User: The target is signal peptidase I from Acaryochloridaceae.
Target sequence: MLKKSFFFSTKVGWREATKTVGLSLLLAFGIRSFVAEARFIPSGSMEPTLQIHDRLIIDKVTYQFNSPQRGDIIVFRPPQALRQHVDRQDAPLSMDTIIKRVIGIPGDQLELKDGAVYRNQVKIREQYVAHKAKTSVQVCPPSLSKSFLGLPQVVPADHYLVLGDNRLNSYDGRCWGLVSRSDLLGRAVFRYWPVHRIGNLE
Starting minibinder: MRRRYRPYYYYDADDAIRYAYYRRYYRRTGRLPSPSLLRRLFNMNDADLRYYLYLQRRLRDPYEIFYRLLYFHRYGEPAPPYLPPP

Modelled complex:
């Protein structure tokens, strides 16, 4: 049985498929620069939620219209508080962005007590923290030892306290303080690589 | 791709803080940090610390030692010999 009719039909469908793929690629390329961004994960500070070399989609639009919520995984520029702790002569702080989880939003009172995070005087449940690791300022290097969460703090307007999910291997808001809204770049919403880890971020 | 364009320089904020502490420690004391200090402050495992001791026997530049240690800590393998320091 010859497949001549299938071959001829495939040739016509090939032109339609090529047009559809071409248009889709043009739209995807044009849209991604305004609304979304792909990123590699460069560190283990968000383990187990984010692994090194995970590839994420960053939503760059939501925070134009809405504020970060507790539990959001946000991408931001290095805040001034962090830059003040790292002299340019000591190390190049030239990375584009930092990624951490929002723990405190404006008006939240935050305290570290007995290895746990208390928000508004209530111990919060943090299932994203690996192996029930204790959360303390002891992980902060001595140059940051007068850390922001050494004492209870209230998050001011347009600022956010962020922590890495890998509490024993993250230098975050415990150490260098708050992220200003003006430093926000986007929200991490989806992992698209590796294939066996595809899915929403928890 | 950016990771390929910058092979020697894959710092995030945490690595920048680690490098700054290491550099300041060395400038203040004239000595390399002890393995136990690196374990406590930087959460380095036994493989990282064995590699650190190996580097100390082979290299003279303290900044190259620490830069190669950070690479190993991140990737689990030695930095390529051609990888320039930060």
């Amino acid at each position: 049985m010859l497949k001549k009719s299938f071959f001829f039909s495939t040739k016509v469908g090939w032109r339609e498929a090529t047009k559809t793929v071409g248009l889709s690629l043009l739209l995807a390329f044009g849209i991604r620069s305004f609304v979304a961004e792909a990123r590699f994960i460069p560190s283990g500070s968000m383990e187990p939620t984010l692994q090194i070399h995970d590839r994420l989609i960053i939503d760059k639009v939501t925070y134009q219209f809405n504020s970060p919520q507790r539990g959001d995984i946000i991408v931001f520029r290095p805040p001034q508080a962090l830059r003040q702790h790292v002299d340019r002569q000591d190390a190049p702080l030239s990375m584009d962005t930092i990624i951490k989880r929002v723990i405190g939003i404006p008006g939240d009172q935050l305290e570290l007590k007995d290895g746990a995070v208390y928000r508004n005087q209530v111990k919060i449940r943090e299932q994203y923290v690996a192996h029930k690791a204790k959360t303390s300022v002891q992980v902060c290097p001595p140059s940051l030892s007068k850390s922001f969460l050494g004492l209870p703090q209230v998050v001011p307007a347009d600022h956010y306290l962020v922590l890495g999910d890998n509490r024993l291997n993250s230098y975050d808001g415990r150490c260098w303080g708050l992220v200003s809204r003006s430093d926000l770049l986007g929200r991490a919403v989806f992992r698209y690589w590796p294939v066996h880890r595809i899915g929403n971020l928890e | 791709m950016r990771r390929r364009y910058r092979p020697y320089y894959y710092y995030d904020a945490d690595d920048a803080i680690r490098y700054a502490y290491y550099r300041r420690y060395y400038r203040r004391t004239g000595r390399l940090p002890s393995p136990s200090l690196l374990r406590r402050l930087f959460n380095m495992n036994d493989a990282d610390l064995r590699y650190y001791l190996y580097l100390q026997r082979r290299l003279r530049d303290p900044y190259e030692i620490f830069y190669r240690l950070l690479y190993f800590h991140r990737y689990g393998e030695p930095a390529p010999p051609y990888l320039p320091p930060p």

Model: All structures and binding changes here come from computational predictions, not measurements.

User: Does N to L at binder position 43 increase binding, decrease it or leave it unchanged?

Model: Predicted binding decreases. The binder's loop residue N43 only grazes the target's L168 and N169. With leucine, the complex cannot be modelled reliably, so there are no new contacts to explain the drop. The starting design remains the parent, the best design so far.

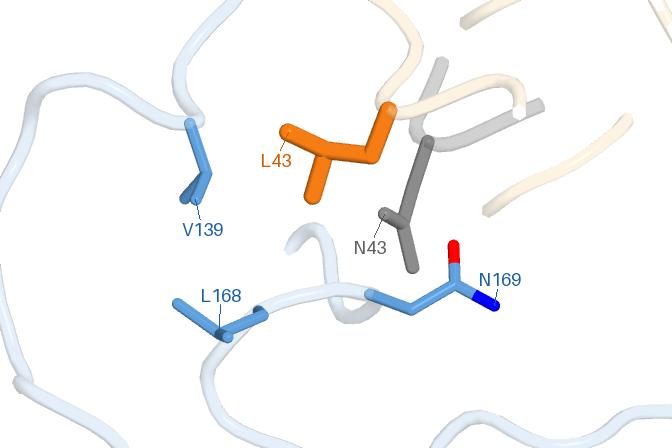
N to L at position 43 near target V139, L168 and N169, with the old side chain gray, the new one orange and target residues blue. Dashes in these pictures mark polar contacts in a single prediction; a bond that most other predictions lack is treated as absent in the text.

User: What happens to affinity with Y to Q at position 10 and D to S at position 14?

Model: Predicted affinity falls sharply, and both edits are dropped. In the parent, loop residue Y10 brushes target F40 and P42. D14, in helix 1, forms a salt bridge with target K100, rests against S170 and Y171, and hydrogen-bonds to the Y171 backbone. The variant has no dependable placement. Losing the charge may matter, but neither edit is tested alone.

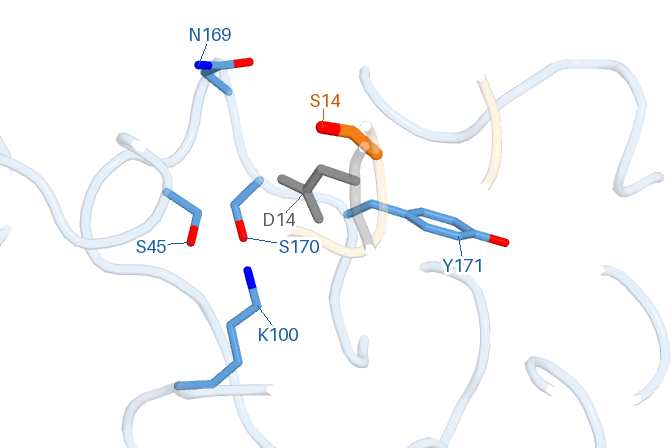
D to S at position 14, with target K100, S170 and Y171.

User: What's the verdict on N to Y at position 43?

Model: Unfavourable, with weaker predicted binding. An aromatic ring replaces the small amide beside target L168 and N169, but its placement is too uncertain to show a cause. The parent stays.

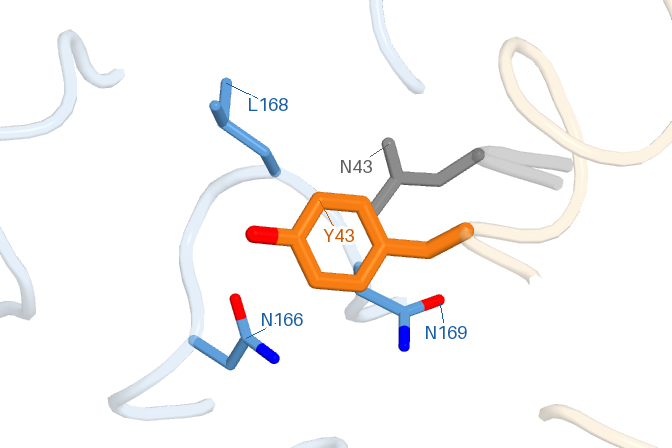
N to Y at position 43, with target N166, L168 and N169.

User: Is the variant with R to K at position 23 worse at binding than the parent?

Model: No, they're predicted to be comparable. In helix 1, R23 lies against target D90, forms a salt bridge with it and hydrogen-bonds to the Q89 backbone. Lysine keeps only the salt bridge, suggesting that charge is the useful part. The parent retains R23.

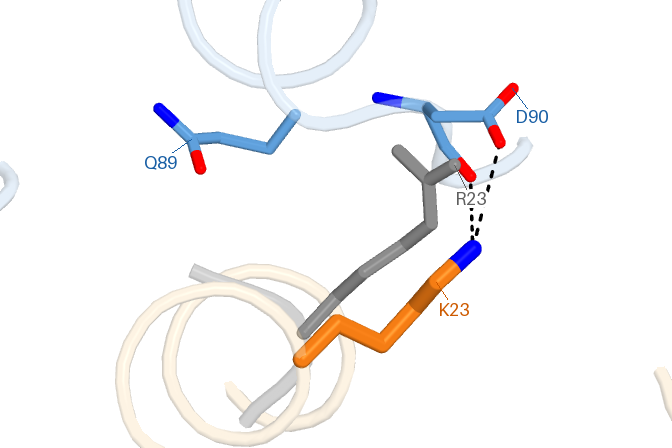
R to K at position 23, with target Q89 and D90.

User: After A to S at position 20 and L to Y at position 41, does the binder attach better?

Model: Yes, it is predicted to attach better, and this becomes the parent. In helix 1, A20 only skims target V86, D90 and A91, whereas serine adds a hydroxyl and hydrogen-bonds to D90 and the D87 backbone. In helix 2, Y41 keeps leucine's backbone hydrogen bond to target Y171 and extends its packing from P142 to C140 and P141. Some contacts go, including binder R24's salt bridge to target D90. This trial cannot divide the credit between the edits.

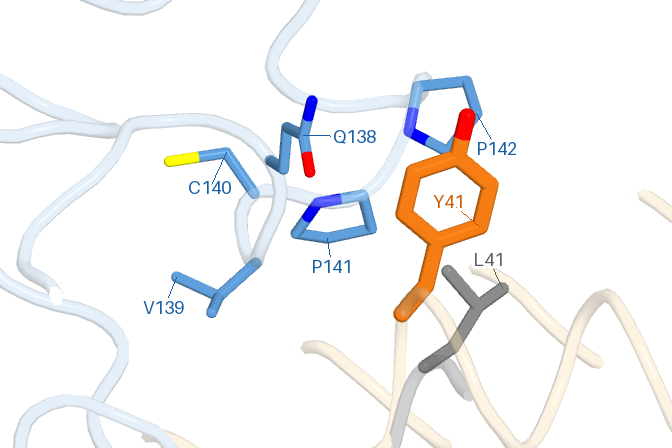
L to Y at position 41, with target C140, P141 and P142.

User: On this parent, classify the effect of N to L at position 43.

Model: Predicted binding is essentially unchanged, so N43 stays. Here asparagine touches target L168 and hydrogen-bonds to its backbone, while leucine instead sits against V139, N169 and Y171. Binder R18 also loses a hydrogen bond to target Y171. The new packing may just offset the lost bonds.

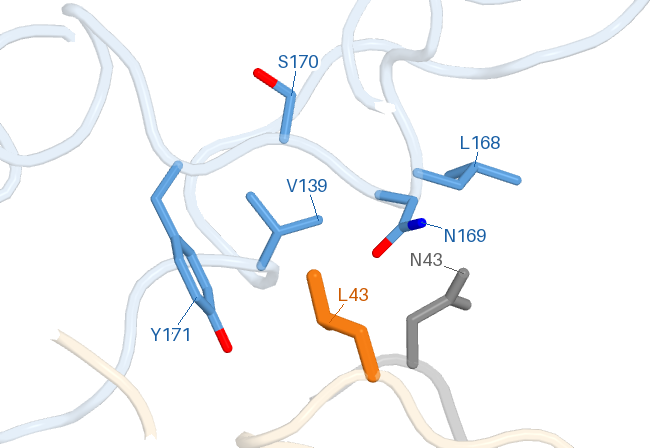
N to L at position 43, with target V139, L168, N169 and Y171.

User: How does affinity respond to N to K at position 43?

Model: Computed affinity falls steeply, and the parent stands. The amide that bonds to the target's L168 backbone is gone, and no reliable bound structure emerges. A long, charged side chain may suit this partly nonpolar patch poorly.

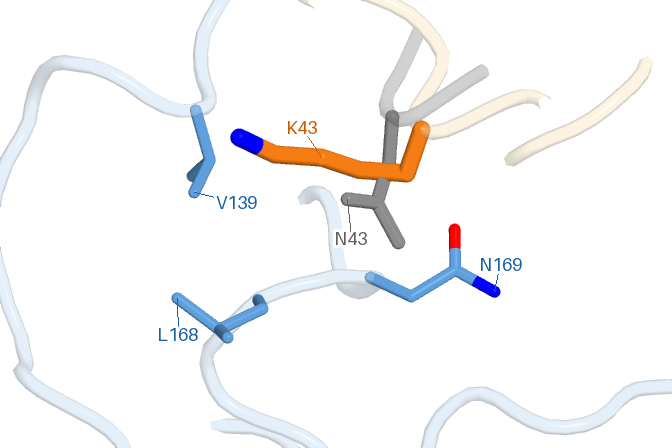
N to K at position 43, with target V139, L168 and N169.

User: What's the verdict on D to Y at position 12 with A to Y at position 16?

Model: Very unfavourable, with much weaker predicted binding, so neither is kept. Loop residue D12 hydrogen-bonds to target S43, and A16 in helix 1 nestles against target V86. The variant cannot be placed with confidence. Two large rings may crowd the interface, though either could be responsible.

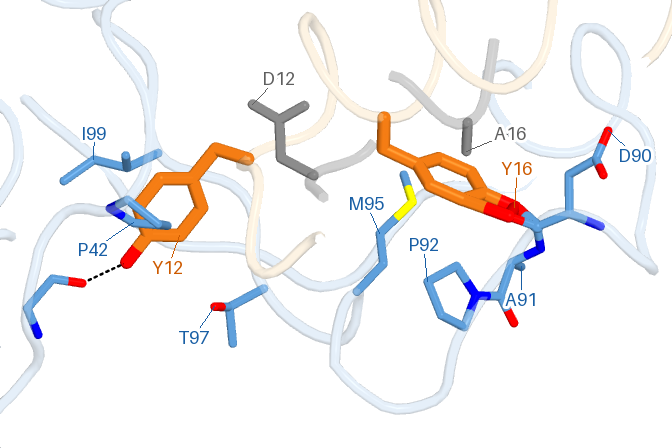
D to Y at position 12 and A to Y at position 16, with target F40, P42, D90 and M95.

User: Does D to E at position 12 leave binding worse than the parent's?

Model: No, the predictions are comparable. Glutamate gives up the hydrogen bond to target S43 but leans on both P42 and S43, so that bond seems dispensable when the acid is preserved. The parent keeps D12.

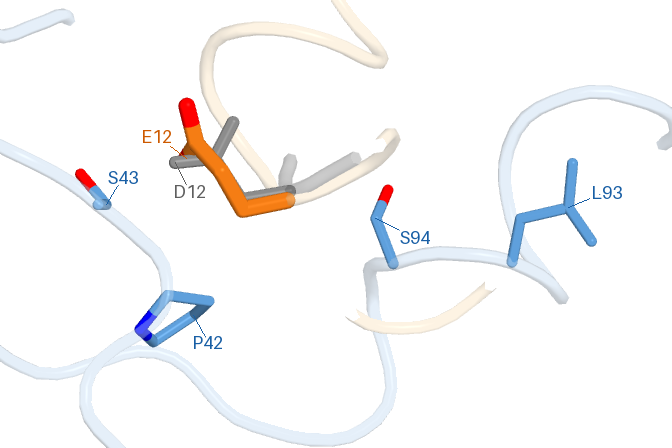
D to E at position 12, with target P42 and S43.

User: Does the binder attach better after F to R at position 42?

Model: No, it is predicted to attach far less well, so F42 stays. This helix 2 residue makes only glancing contact with target N169 and Y171, which hardly explains the loss, and arginine yields no trustworthy complex. The ring may support the binder's own fold.

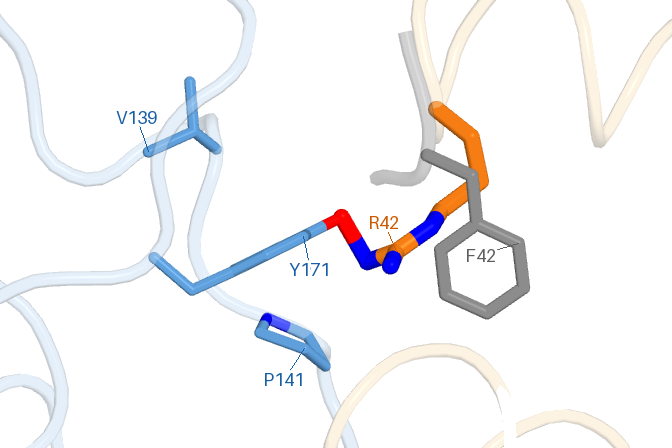
F to R at position 42, with target V139, P141 and Y171.

User: Classify the effect on binding of R to K at position 74.

Model: Predicted binding increases, and K74 joins the parent. From helix 4, both side chains hydrogen-bond to the target's P42 backbone and rest on I52, so the contacts don't explain the gain.

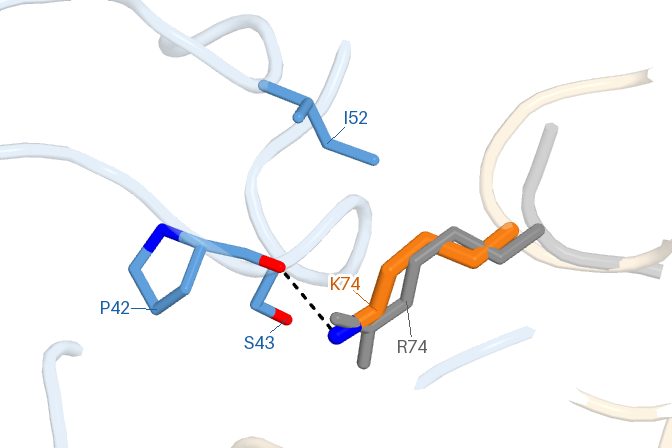
R to K at position 74, with target P42, S43 and I52.

User: What happens to affinity with K to G at position 74?

Model: Modelled affinity falls, and K74 stays. Glycine loses the hydrogen bond to target P42 and scarcely reaches I52. The missing side chain probably accounts for this, though glycine can also loosen a helix.

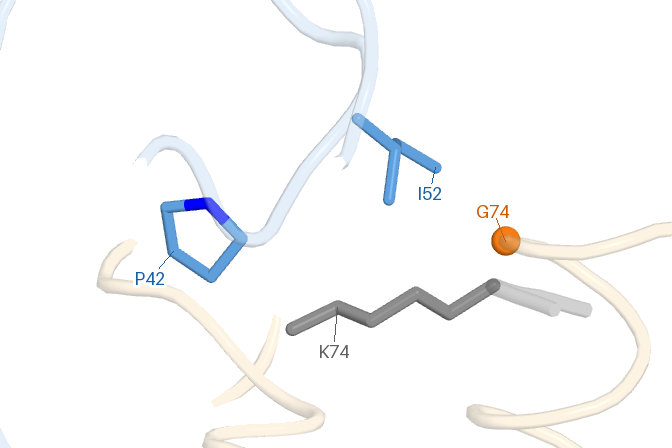
K to G at position 74, with target P42 and I52.

User: What's the verdict on Y to L at position 41?

Model: Unfavourable: predicted binding weakens, so Y41 remains. Leucine preserves the backbone bond to target Y171 and the contact with P142, but loses C140 and P141. Because binder S20 is still present, this reversal isolates a benefit from tyrosine, plausibly its broader surface.

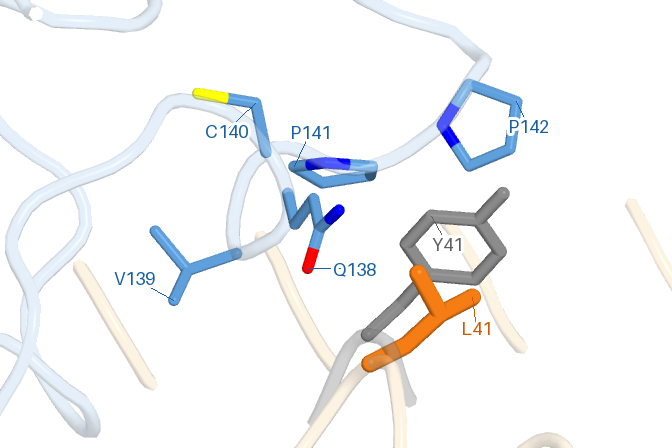
Y to L at position 41, with target C140, P141 and P142.

User: With K74 in place, is N to L at position 43 worse than the parent?

Model: No, it's predicted to bind better, and L43 is carried forward. Asparagine here touches target L168 and N169 without a hydrogen bond, while leucine spreads across V139, N169, S170 and Y171. Binder H73 also gains a hydrogen bond to target N169. The same edit loses on the starting design and ties on a later parent, so its value appears to depend on its surroundings.

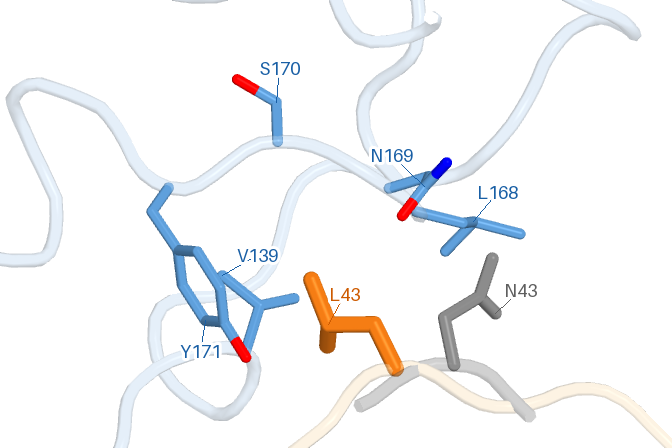
N to L at position 43, with target V139, N169, S170 and Y171.

User: After Y to R at position 54, does the binder attach better?

Model: No, it is expected to attach about as before, and the parent is unchanged. Neither residue at this helix 3 position makes consistent contact with the target. Binder D14 loses its salt bridge to target K100, which suggests that pairing is not essential by itself.

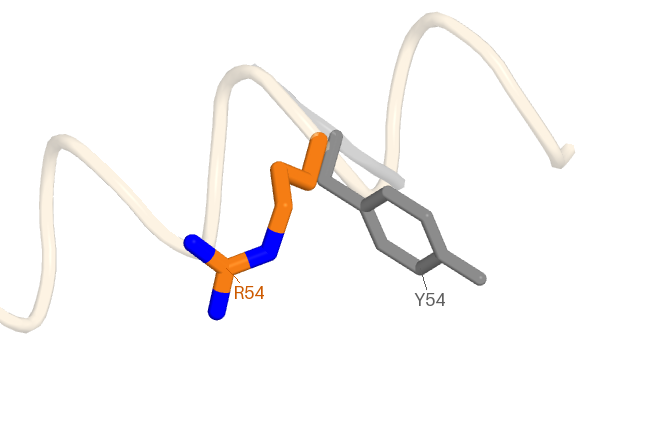
Y to R at position 54, with no target residue near enough to draw.

User: How would you classify L to V at position 49?

Model: Computed binding increases, and V49 enters the parent. This position is also in helix 3, with no lasting target contact before or after. Elsewhere, binder R24 gains a hydrogen bond to target S143, binder Y41 shifts from target P141 and P142 to V139, and binder L43 leaves V139. The benefit is presumably indirect, perhaps through how the helices settle.

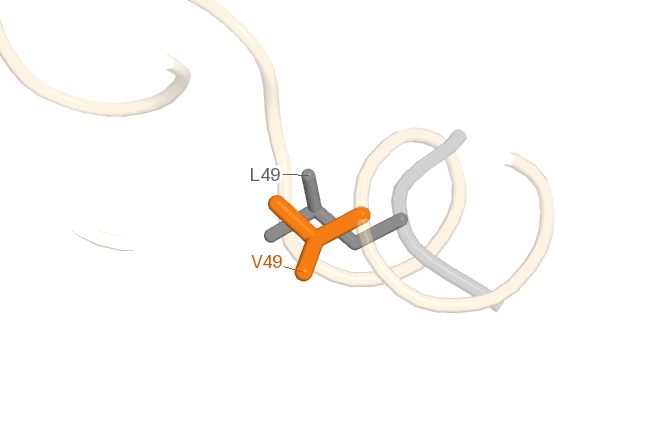
L to V at position 49, with no target residue near enough to draw.

User: What happens to affinity with I to H at position 17?

Model: Predicted affinity drops sharply, so I17 stays. From helix 1, isoleucine fits against target L82, H85, L144 and Y171, and its backbone hydrogen-bonds to H85. Histidine keeps L82 and L144, adds P141 and a hydrogen bond to S143, but loses H85 and Y171. A polar ring seems a poor match for this largely hydrophobic site.

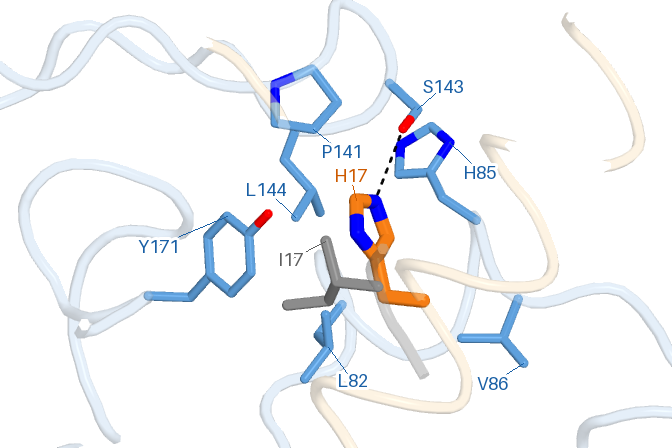
I to H at position 17, with target L82, H85, S143, L144 and Y171.

User: Which design is best overall?

Model: The best carries A to S at position 20, L to Y at 41, N to L at 43, L to V at 49 and R to K at 74. It is predicted to bind far better than the start, with a confidently modelled interface.
Final sequence: MRRRYRPYYYYDADDAIRYSYYRRYYRRTGRLPSPSLLRRYFLMNDADVRYYLYLQRRLRDPYEIFYRLLYFHKYGEPAPPYLPPP

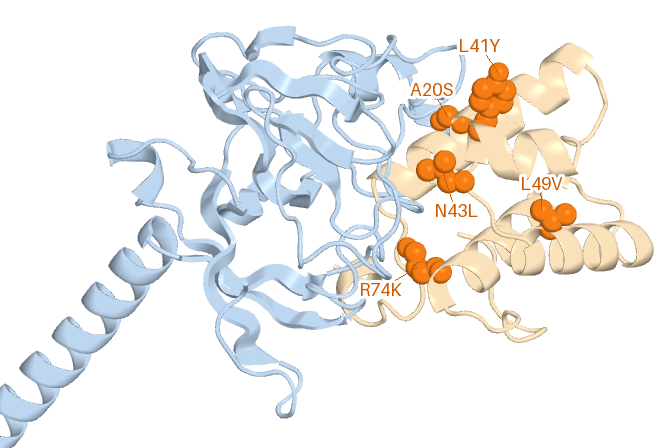
The whole final complex, with the target pale blue, the binder pale orange and side chains that differ from the start as orange spheres.

User: What does this target want from a binder?

Model: The predictions favour an interface built around helix 1. Hydrophobic I17 sits among target L82, H85, L144 and Y171, with small A13 and A16 against target I98 and V86. Polar residues surround them: an acid at position 12 by target S43, D14 by target K100 and Y171, and S20 and positive charges at 23 and 24 facing the target's acidic D87 and D90 region.

Beyond that helix, they favour tyrosine at 41 along the target's V139 to P142 stretch, and lysine at 74 reaching target P42 and I52. Leucine at 43 helps once S20, Y41 and K74 are present, and valine at 49 helps from outside the interface.

They argue against histidine at 17, arginine at 42, lysine at 43 and glycine at 74, and against tyrosine at 43 on the starting design. Tyrosines at both 12 and 16, and glutamine at 10 with serine at 14, are combinations to avoid.